The target was the Rieske domain of the cholesterol 7-desaturase nvd from Drosophila melanogaster, and the binder was a 118-residue nanobody (VHH).

Target sequence: YGILKSSQLKAGEATCVSCLGEDLVIFRSKKDIVFILDAYCPHLGANLGIGGSVADDCVICPFHQWKFRGTDGLCINIPYSTSVPKGSKLKKWISQEVDGFIFI

Starting nanobody: EVQLVESGGGLVQPGGSLTLSCAASGFTFSTFDMAWYRQAPGKKRELVAGITSEGQPEYMDSVKGRFTISRDNAKNSVYLQMNSLRAEDTAVYYCAARDIREEIRTYWGQGTLVTVSS

Modelled complex:
Amino acid sequence: YGILKSSQLKAGEATCVSCLGEDLVIFRSKKDIVFILDAYCPHLGANLGIGGSVADDCVICPFHQWKFRGTDGLCINIPYSTSVPKGSKLKKWISQEVDGFIFI
Amino acid sequence: EVQLVESGGGLVQPGGSLTLSCAASGFTFSTFDMAWYRQAPGKKRELVAGITSEGQPEYMDSVKGRFTISRDNAKNSVYLQMNSLRAEDTAVYYCAARDIREEIRTYWGQGTLVTVSS
């Protein structure tokens, strides 16, 4: 599915899109790479596409700044914890960007 | 065994205030992240506010400035002060506890009803 125009997602930006009955976060790294993950942080369920920030190839939850890697959805940092819990992972969706559109 | 018991719900007029309480037992309260969720009739359960084990509160935009989450580790309790209540705040409110040290585990209370109606 075509889910977003390329012009609607700037480098360093994250947004929320609903597709196939799922809410997804789509973000573009500063290196112009698009990543798509499930939208809801496993911590408390905050929507990463609403107020989330982008750092490197990761999206950061707006609530308590859990950081998720775009390449596999893994939580790689929790600012107030020395460890990351097992299973702290978001489903990664494979995407393509073609002819000015982002597809899932 | 883990138990979360909410209280403080009731009927209140628009513009009014309520304080919800959640008493916790059966776990080391000070190490858990705590949150309030709500579910209005016919809608999905939604996050309202959360507070980390270190006391950092955060709020959804719909309640920011009106609601205050706090915790008292000596009493094993988390609170939600709800001010300037609106009809859209009508819902069953749930306390949740998140263990994040080894794997995410979530414990839920049974809920307390808040009705905002004139």

The site comprised target loop residues P42 to A46, F63, H64, Y80, S83, P85, K86 and S88, with Q65 and W66 on a strand. Numbering is sequential along each chain and follows no antibody scheme. All structures, and every gain, loss or tie in binding, were computed rather than measured. Each mutant was compared with the parent sequence, the best design at that point.

## Mutant 1: D33T

In the binder's CDR1, D33 hydrogen-bonded to target H43 and Y80 and rested against both. Predicted binding for D33T versus the parent sequence was weaker, and D33 stayed. No reliable pose emerged, but threonine, being neutral and shorter in reach, probably could not serve both partners.

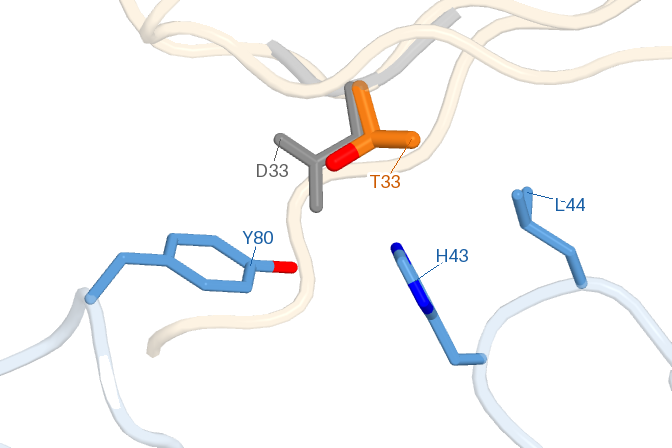
D33T laid onto the parent's pose near target H43, L44 and Y80, with the old side chain gray, the new one orange and target residues blue. These views use one predicted model apiece and draw its polar contacts as dashes; only those that persist from model to model count as bonds in the text.

## Mutant 2: D33N/G50D

D33N/G50D neutralized the same aspartate and added an acid in CDR2, where G50 grazed target L44, F63 and H64. The pair left the modelled hold far looser and was dropped. The mutant could not be placed with confidence. A carboxylate crowded against leucine and phenylalanine was a plausible cause, though neither mutation was tested alone.

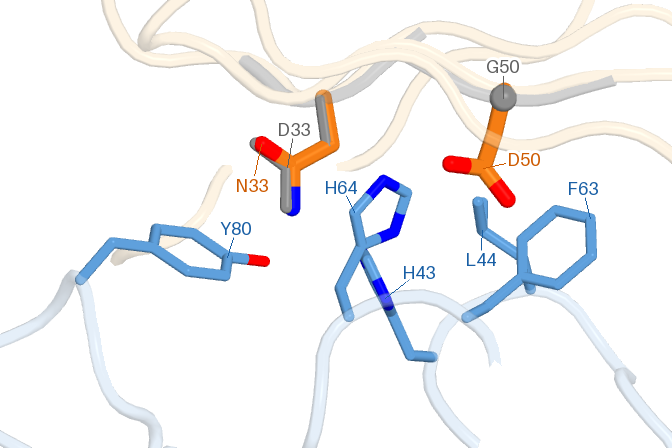
D33N/G50D laid onto the parent's pose, with target H43, L44, F63, H64 and Y80.

## Mutant 3: E103W

E103 in CDR3 only brushed target P85 and K86. Given E103W, the mutant was expected to fall short of the parent sequence in binding, so E103 remained. Its pose was uncertain, leaving no contacts to explain the loss.

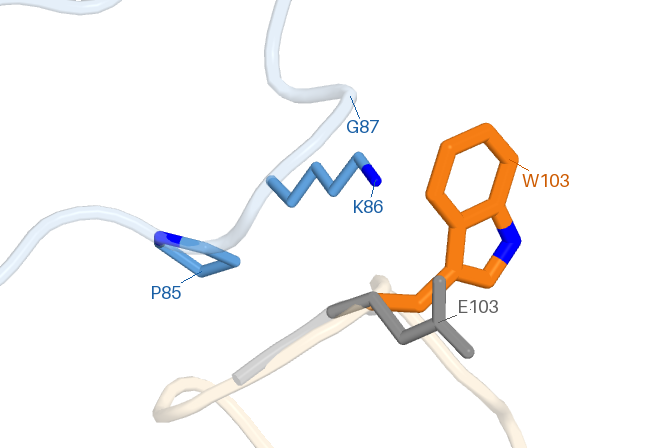
E103W beside target P85, K86 and G87.

## Mutant 4: T52W/Q56S

In CDR2, T52 lay against target H64 and Y80, while Q56 touched H64 and hydrogen-bonded to it through its own backbone. Against the parent sequence, T52W/Q56S was predicted to bind far more weakly and was set aside. No dependable complex was obtained. Tryptophan may have been too large to fit beside the two rings, although serine could have contributed.

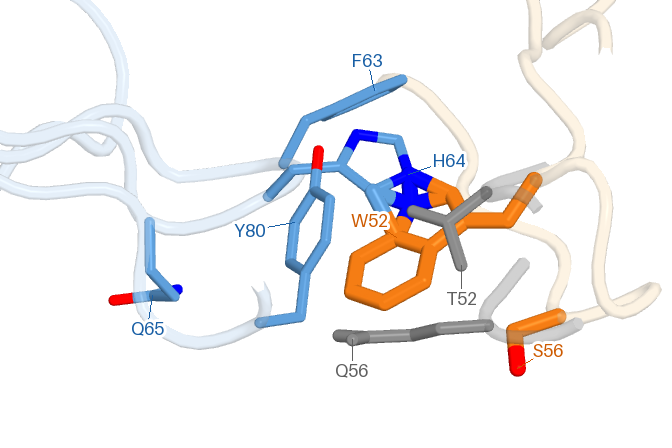
T52W/Q56S with target F63, H64, Q65 and Y80.

## Mutant 5: T52I

T52I changed only the threonine facing target H64 and Y80. It left the computed hold tighter and entered the parent sequence. I52 touched the same two residues. Isoleucine keeps threonine's branched shape but trades the hydroxyl for an ethyl group, which probably gave the rings a better nonpolar surface.

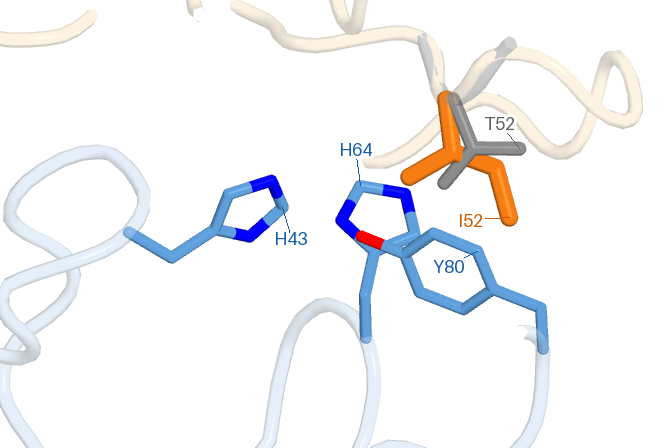
T52I near target H43, H64 and Y80.

## Mutant 6: R98Y/I100L

In CDR3, R98 hydrogen-bonded to the backbone of target P42 and H43 and leaned on L44, while I100 met W66 and Y80. Given R98Y/I100L, binding was expected to fall far short of the parent sequence's, and neither mutation was kept. With no trustworthy pose, lost backbone bonds and a poorer fit against the aromatic rings both remained possible reasons.

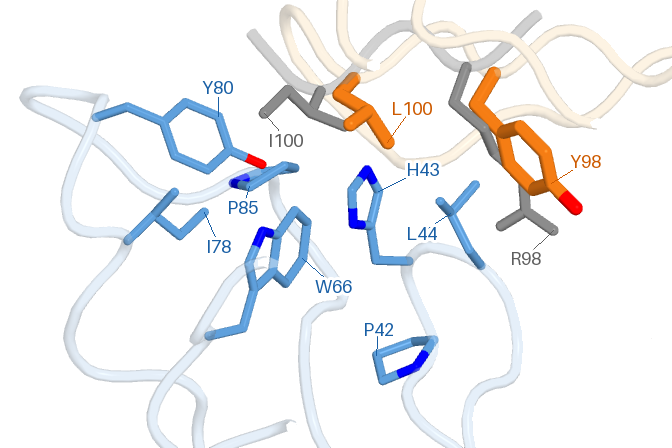
R98Y/I100L among target P42, H43, L44, W66 and Y80.

## Mutant 7: I52L/E58G

I52L/E58G altered two CDR2 residues: I52, against target H64 and Y80, and E58, against F63 and H64. Predicted binding was weaker, and the parent sequence stood. L52 kept both partners, but G58 scarcely reached its own. Target Y80 also lost its hydrogen bond from binder D33 and its packing with E54 and I100. Either leucine's shape or glycine's flexibility may have shifted the surrounding loops.

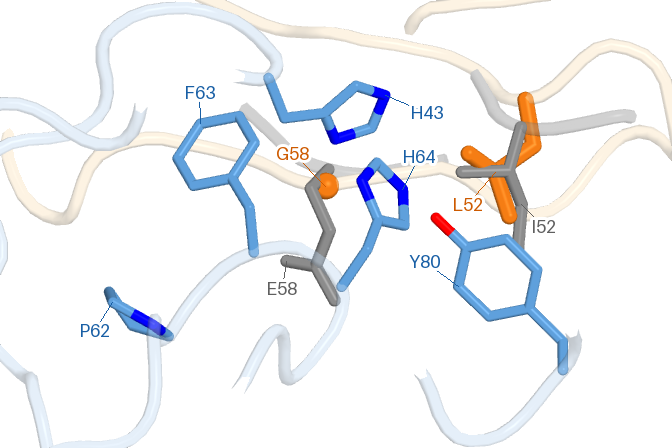
I52L/E58G with target F63, H64 and Y80.

## Mutant 8: E58A

E58A trimmed the glutamate lying against target F63 and H64 to a methyl side chain. This left the modelled hold tighter, and it was carried forward with I52. A58 retained only the F63 contact. A small nonpolar group probably suited that ring better than a charge, while supplying packing that glycine could not.

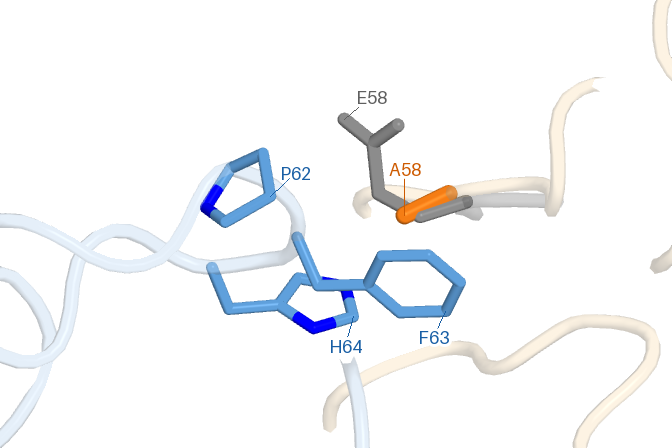
E58A beside target P62, F63 and H64.

## Mutant 9: D33E

D33E lengthened by one carbon the CDR1 acid that bridged target H43 and Y80. The mutant was expected to trail the parent sequence in binding by a wide margin and was discarded. E33 bonded to H43 and packed against it but lost Y80, as did binder I100. Charge alone was apparently insufficient, with the bridge depending on aspartate's length.

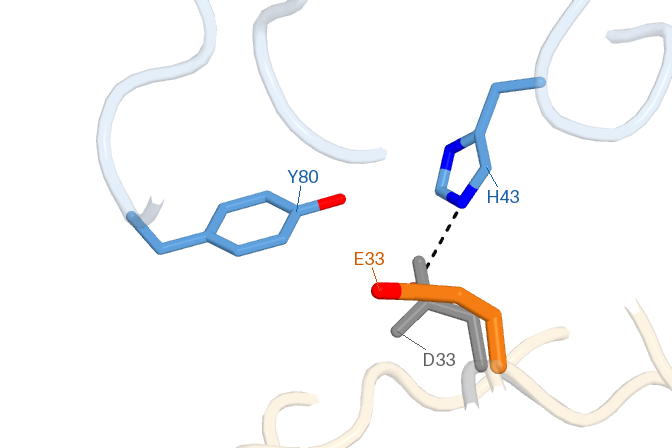
D33E with target H43 and Y80.

## Mutant 10: G50R

G50R put a long, positive side chain where CDR2 had skimmed target L44, F63 and H64. Computed binding versus the parent sequence was far weaker, so glycine stayed. The complex could not be modelled reliably. Since the earlier mutant with an acid here also fared badly, lack of room seemed likelier than a preference for either charge.

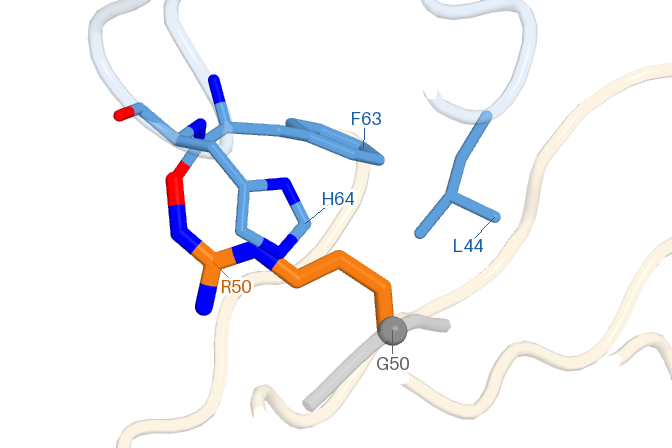
G50R facing target L44, F63 and H64.

## Mutant 11: E54D

E54 in CDR2 rested on target Y80. E54D left the predicted hold about as it was, and the parent sequence kept E54. The shorter D54 made only glancing contact with Y80, suggesting that this packing contributed little.

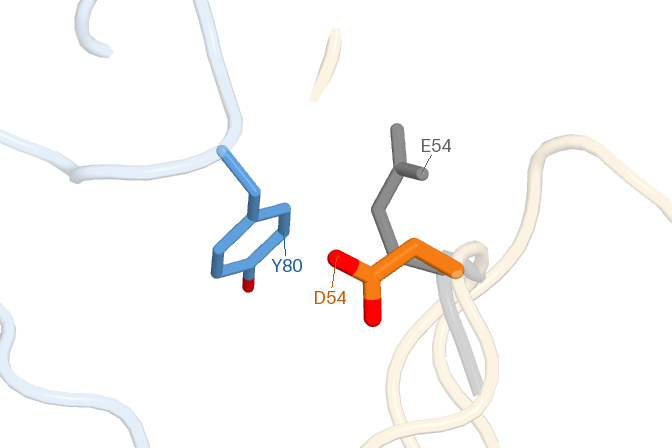
E54D beside target Y80.

## Mutant 12: R98V/T106H

In CDR3, R98 bonded to the backbone of target P42 and H43 and touched L44, whereas T106 had no steady target contact. Given R98V/T106H, the mutant was expected to far surpass the parent sequence in binding, and both mutations were adopted. V98 only grazed H43 and L44, while H106 hydrogen-bonded to the H43 backbone. Histidine may have taken over part of arginine's role without the cost of confining a flexible, charged chain, with valine making room. Neither mutation was isolated, so the credit belonged to the pair.

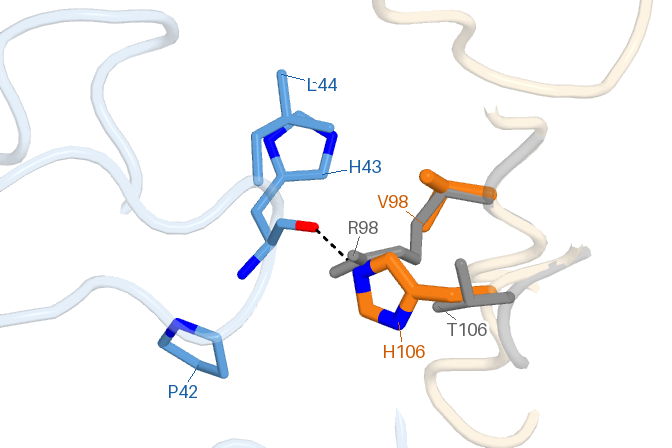
R98V/T106H near target P42, H43 and L44.

## Mutant 13: Q56T

Q56 in CDR2 touched target H64 and hydrogen-bonded to it through the binder's backbone. Q56T and the parent sequence were roughly equivalent in predicted binding, and Q56 was retained. T56 preserved both interactions, probably because a main-chain bond depends little on the side chain.

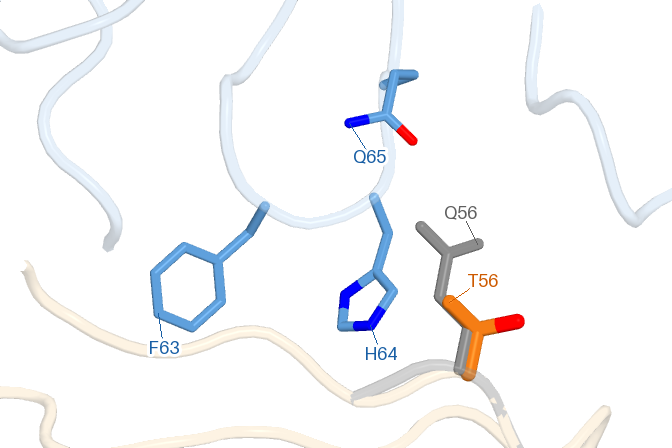
Q56T with target F63, H64 and Q65.

## Mutant 14: I100Y

I100 in CDR3 sat against target W66, Y80 and P85. I100Y left the computed hold looser and was not kept. Y100 maintained those contacts and reached target I78, but binder D33 stopped packing against Y80. The larger ring may have disturbed Y80 enough to outweigh the added surface.

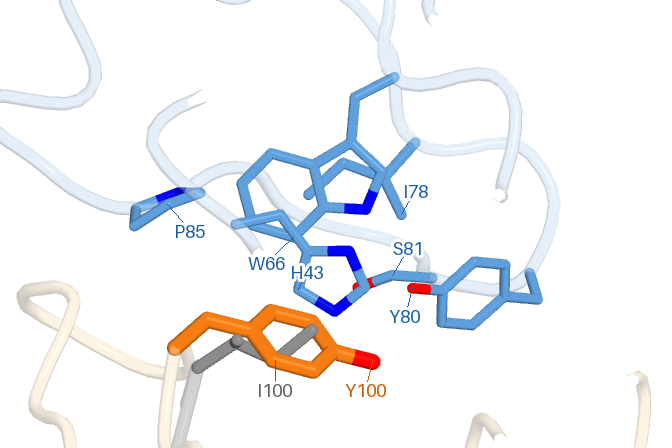
I100Y among target W66, I78, Y80 and P85.

## Mutant 15: G50Y

G50Y introduced an aromatic ring at the CDR2 glycine that lightly touched target L44, F63 and H64. This mutant was expected to fall far below the parent sequence in binding and was dropped. It gave no credible pose. Tyrosine would ordinarily complement such neighbours, so crowding was again the likely explanation.

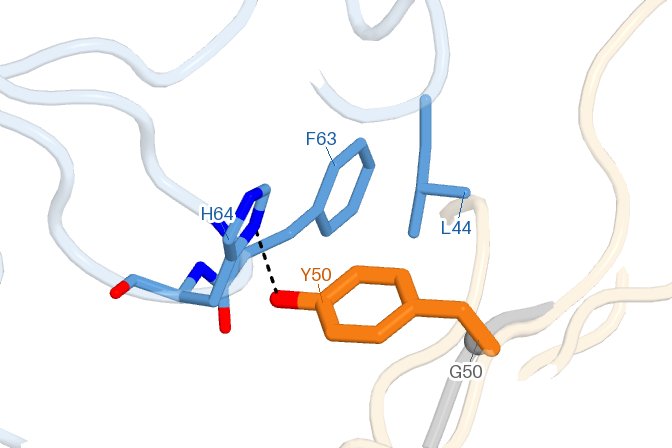
G50Y facing target L44, F63 and H64.

## Mutant 16: D33I/H106Q

D33I/H106Q replaced the CDR1 bridge to target H43 and Y80 and the CDR3 histidine bonded to the H43 backbone. Predicted binding was far weaker, and the parent sequence was unchanged. I33 lay against H43 and L44 without hydrogen bonds, and Q106 merely brushed P42, H43 and L44. Binder A58 gained contact with H64, but E54, Q56 and I104 lost their packing against Y80, H64 and S88, respectively. The missing hydrogen bonds probably mattered, though each mutation's share was unknown.

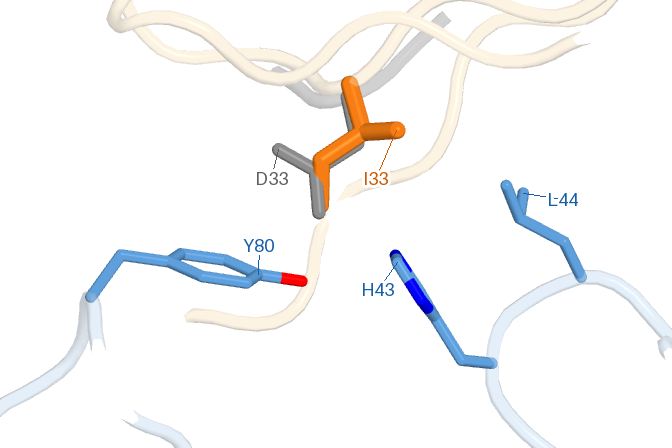
The D33I mutation with target H43, L44 and Y80.

## The resulting design

The best design was mutant 12, which carried T52I/E58A/R98V/T106H and was predicted to bind far more strongly than the start, with a confidently modelled interface.

Final sequence: EVQLVESGGGLVQPGGSLTLSCAASGFTFSTFDMAWYRQAPGKKRELVAGIISEGQPAYMDSVKGRFTISRDNAKNSVYLQMNSLRAEDTAVYYCAAVDIREEIRHYWGQGTLVTVSS

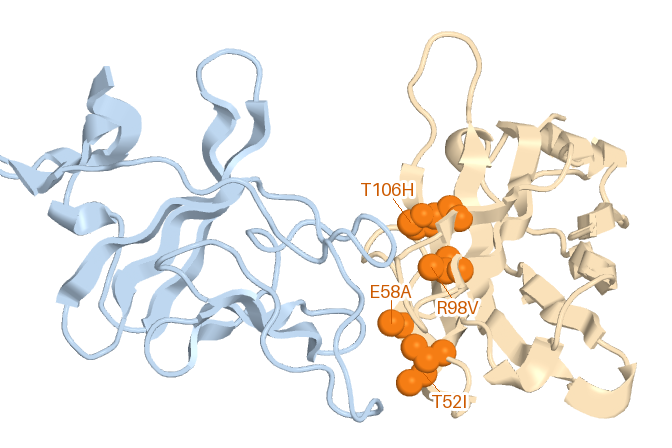
The whole final complex, with the target pale blue, the binder pale orange and side chains that differ from the start as orange spheres.

The predictions favored well-placed hydrogen bonds surrounded by compact nonpolar side chains. Binder position 33 called for aspartate, bridging target H43 and Y80, while H106, paired with V98, engaged the H43 backbone. Isoleucine suited position 52 against target H64 and Y80, and position 100 against W66, Y80 and P85. Alanine suited position 58 against F63, and position 50 did best as glycine. D54 and T56 were tolerated without benefit.

Other binder contacts were never varied, so their preferences remained unknown. A35, Y37, L47 and M60 together covered target L44, A46 and F63, and I104 met P42, W66, P85 and S88. Y37 and the backbone of E102 hydrogen-bonded to the target backbone at L44 and K86, respectively.

The predictions argued against replacing D33, even with glutamate, and against large side chains at 50, tyrosine at 100 and tryptophan at 103. Tryptophan or leucine at 52, glycine at 58 and tyrosine at 98 also warranted caution, although each was seen only alongside a second mutation.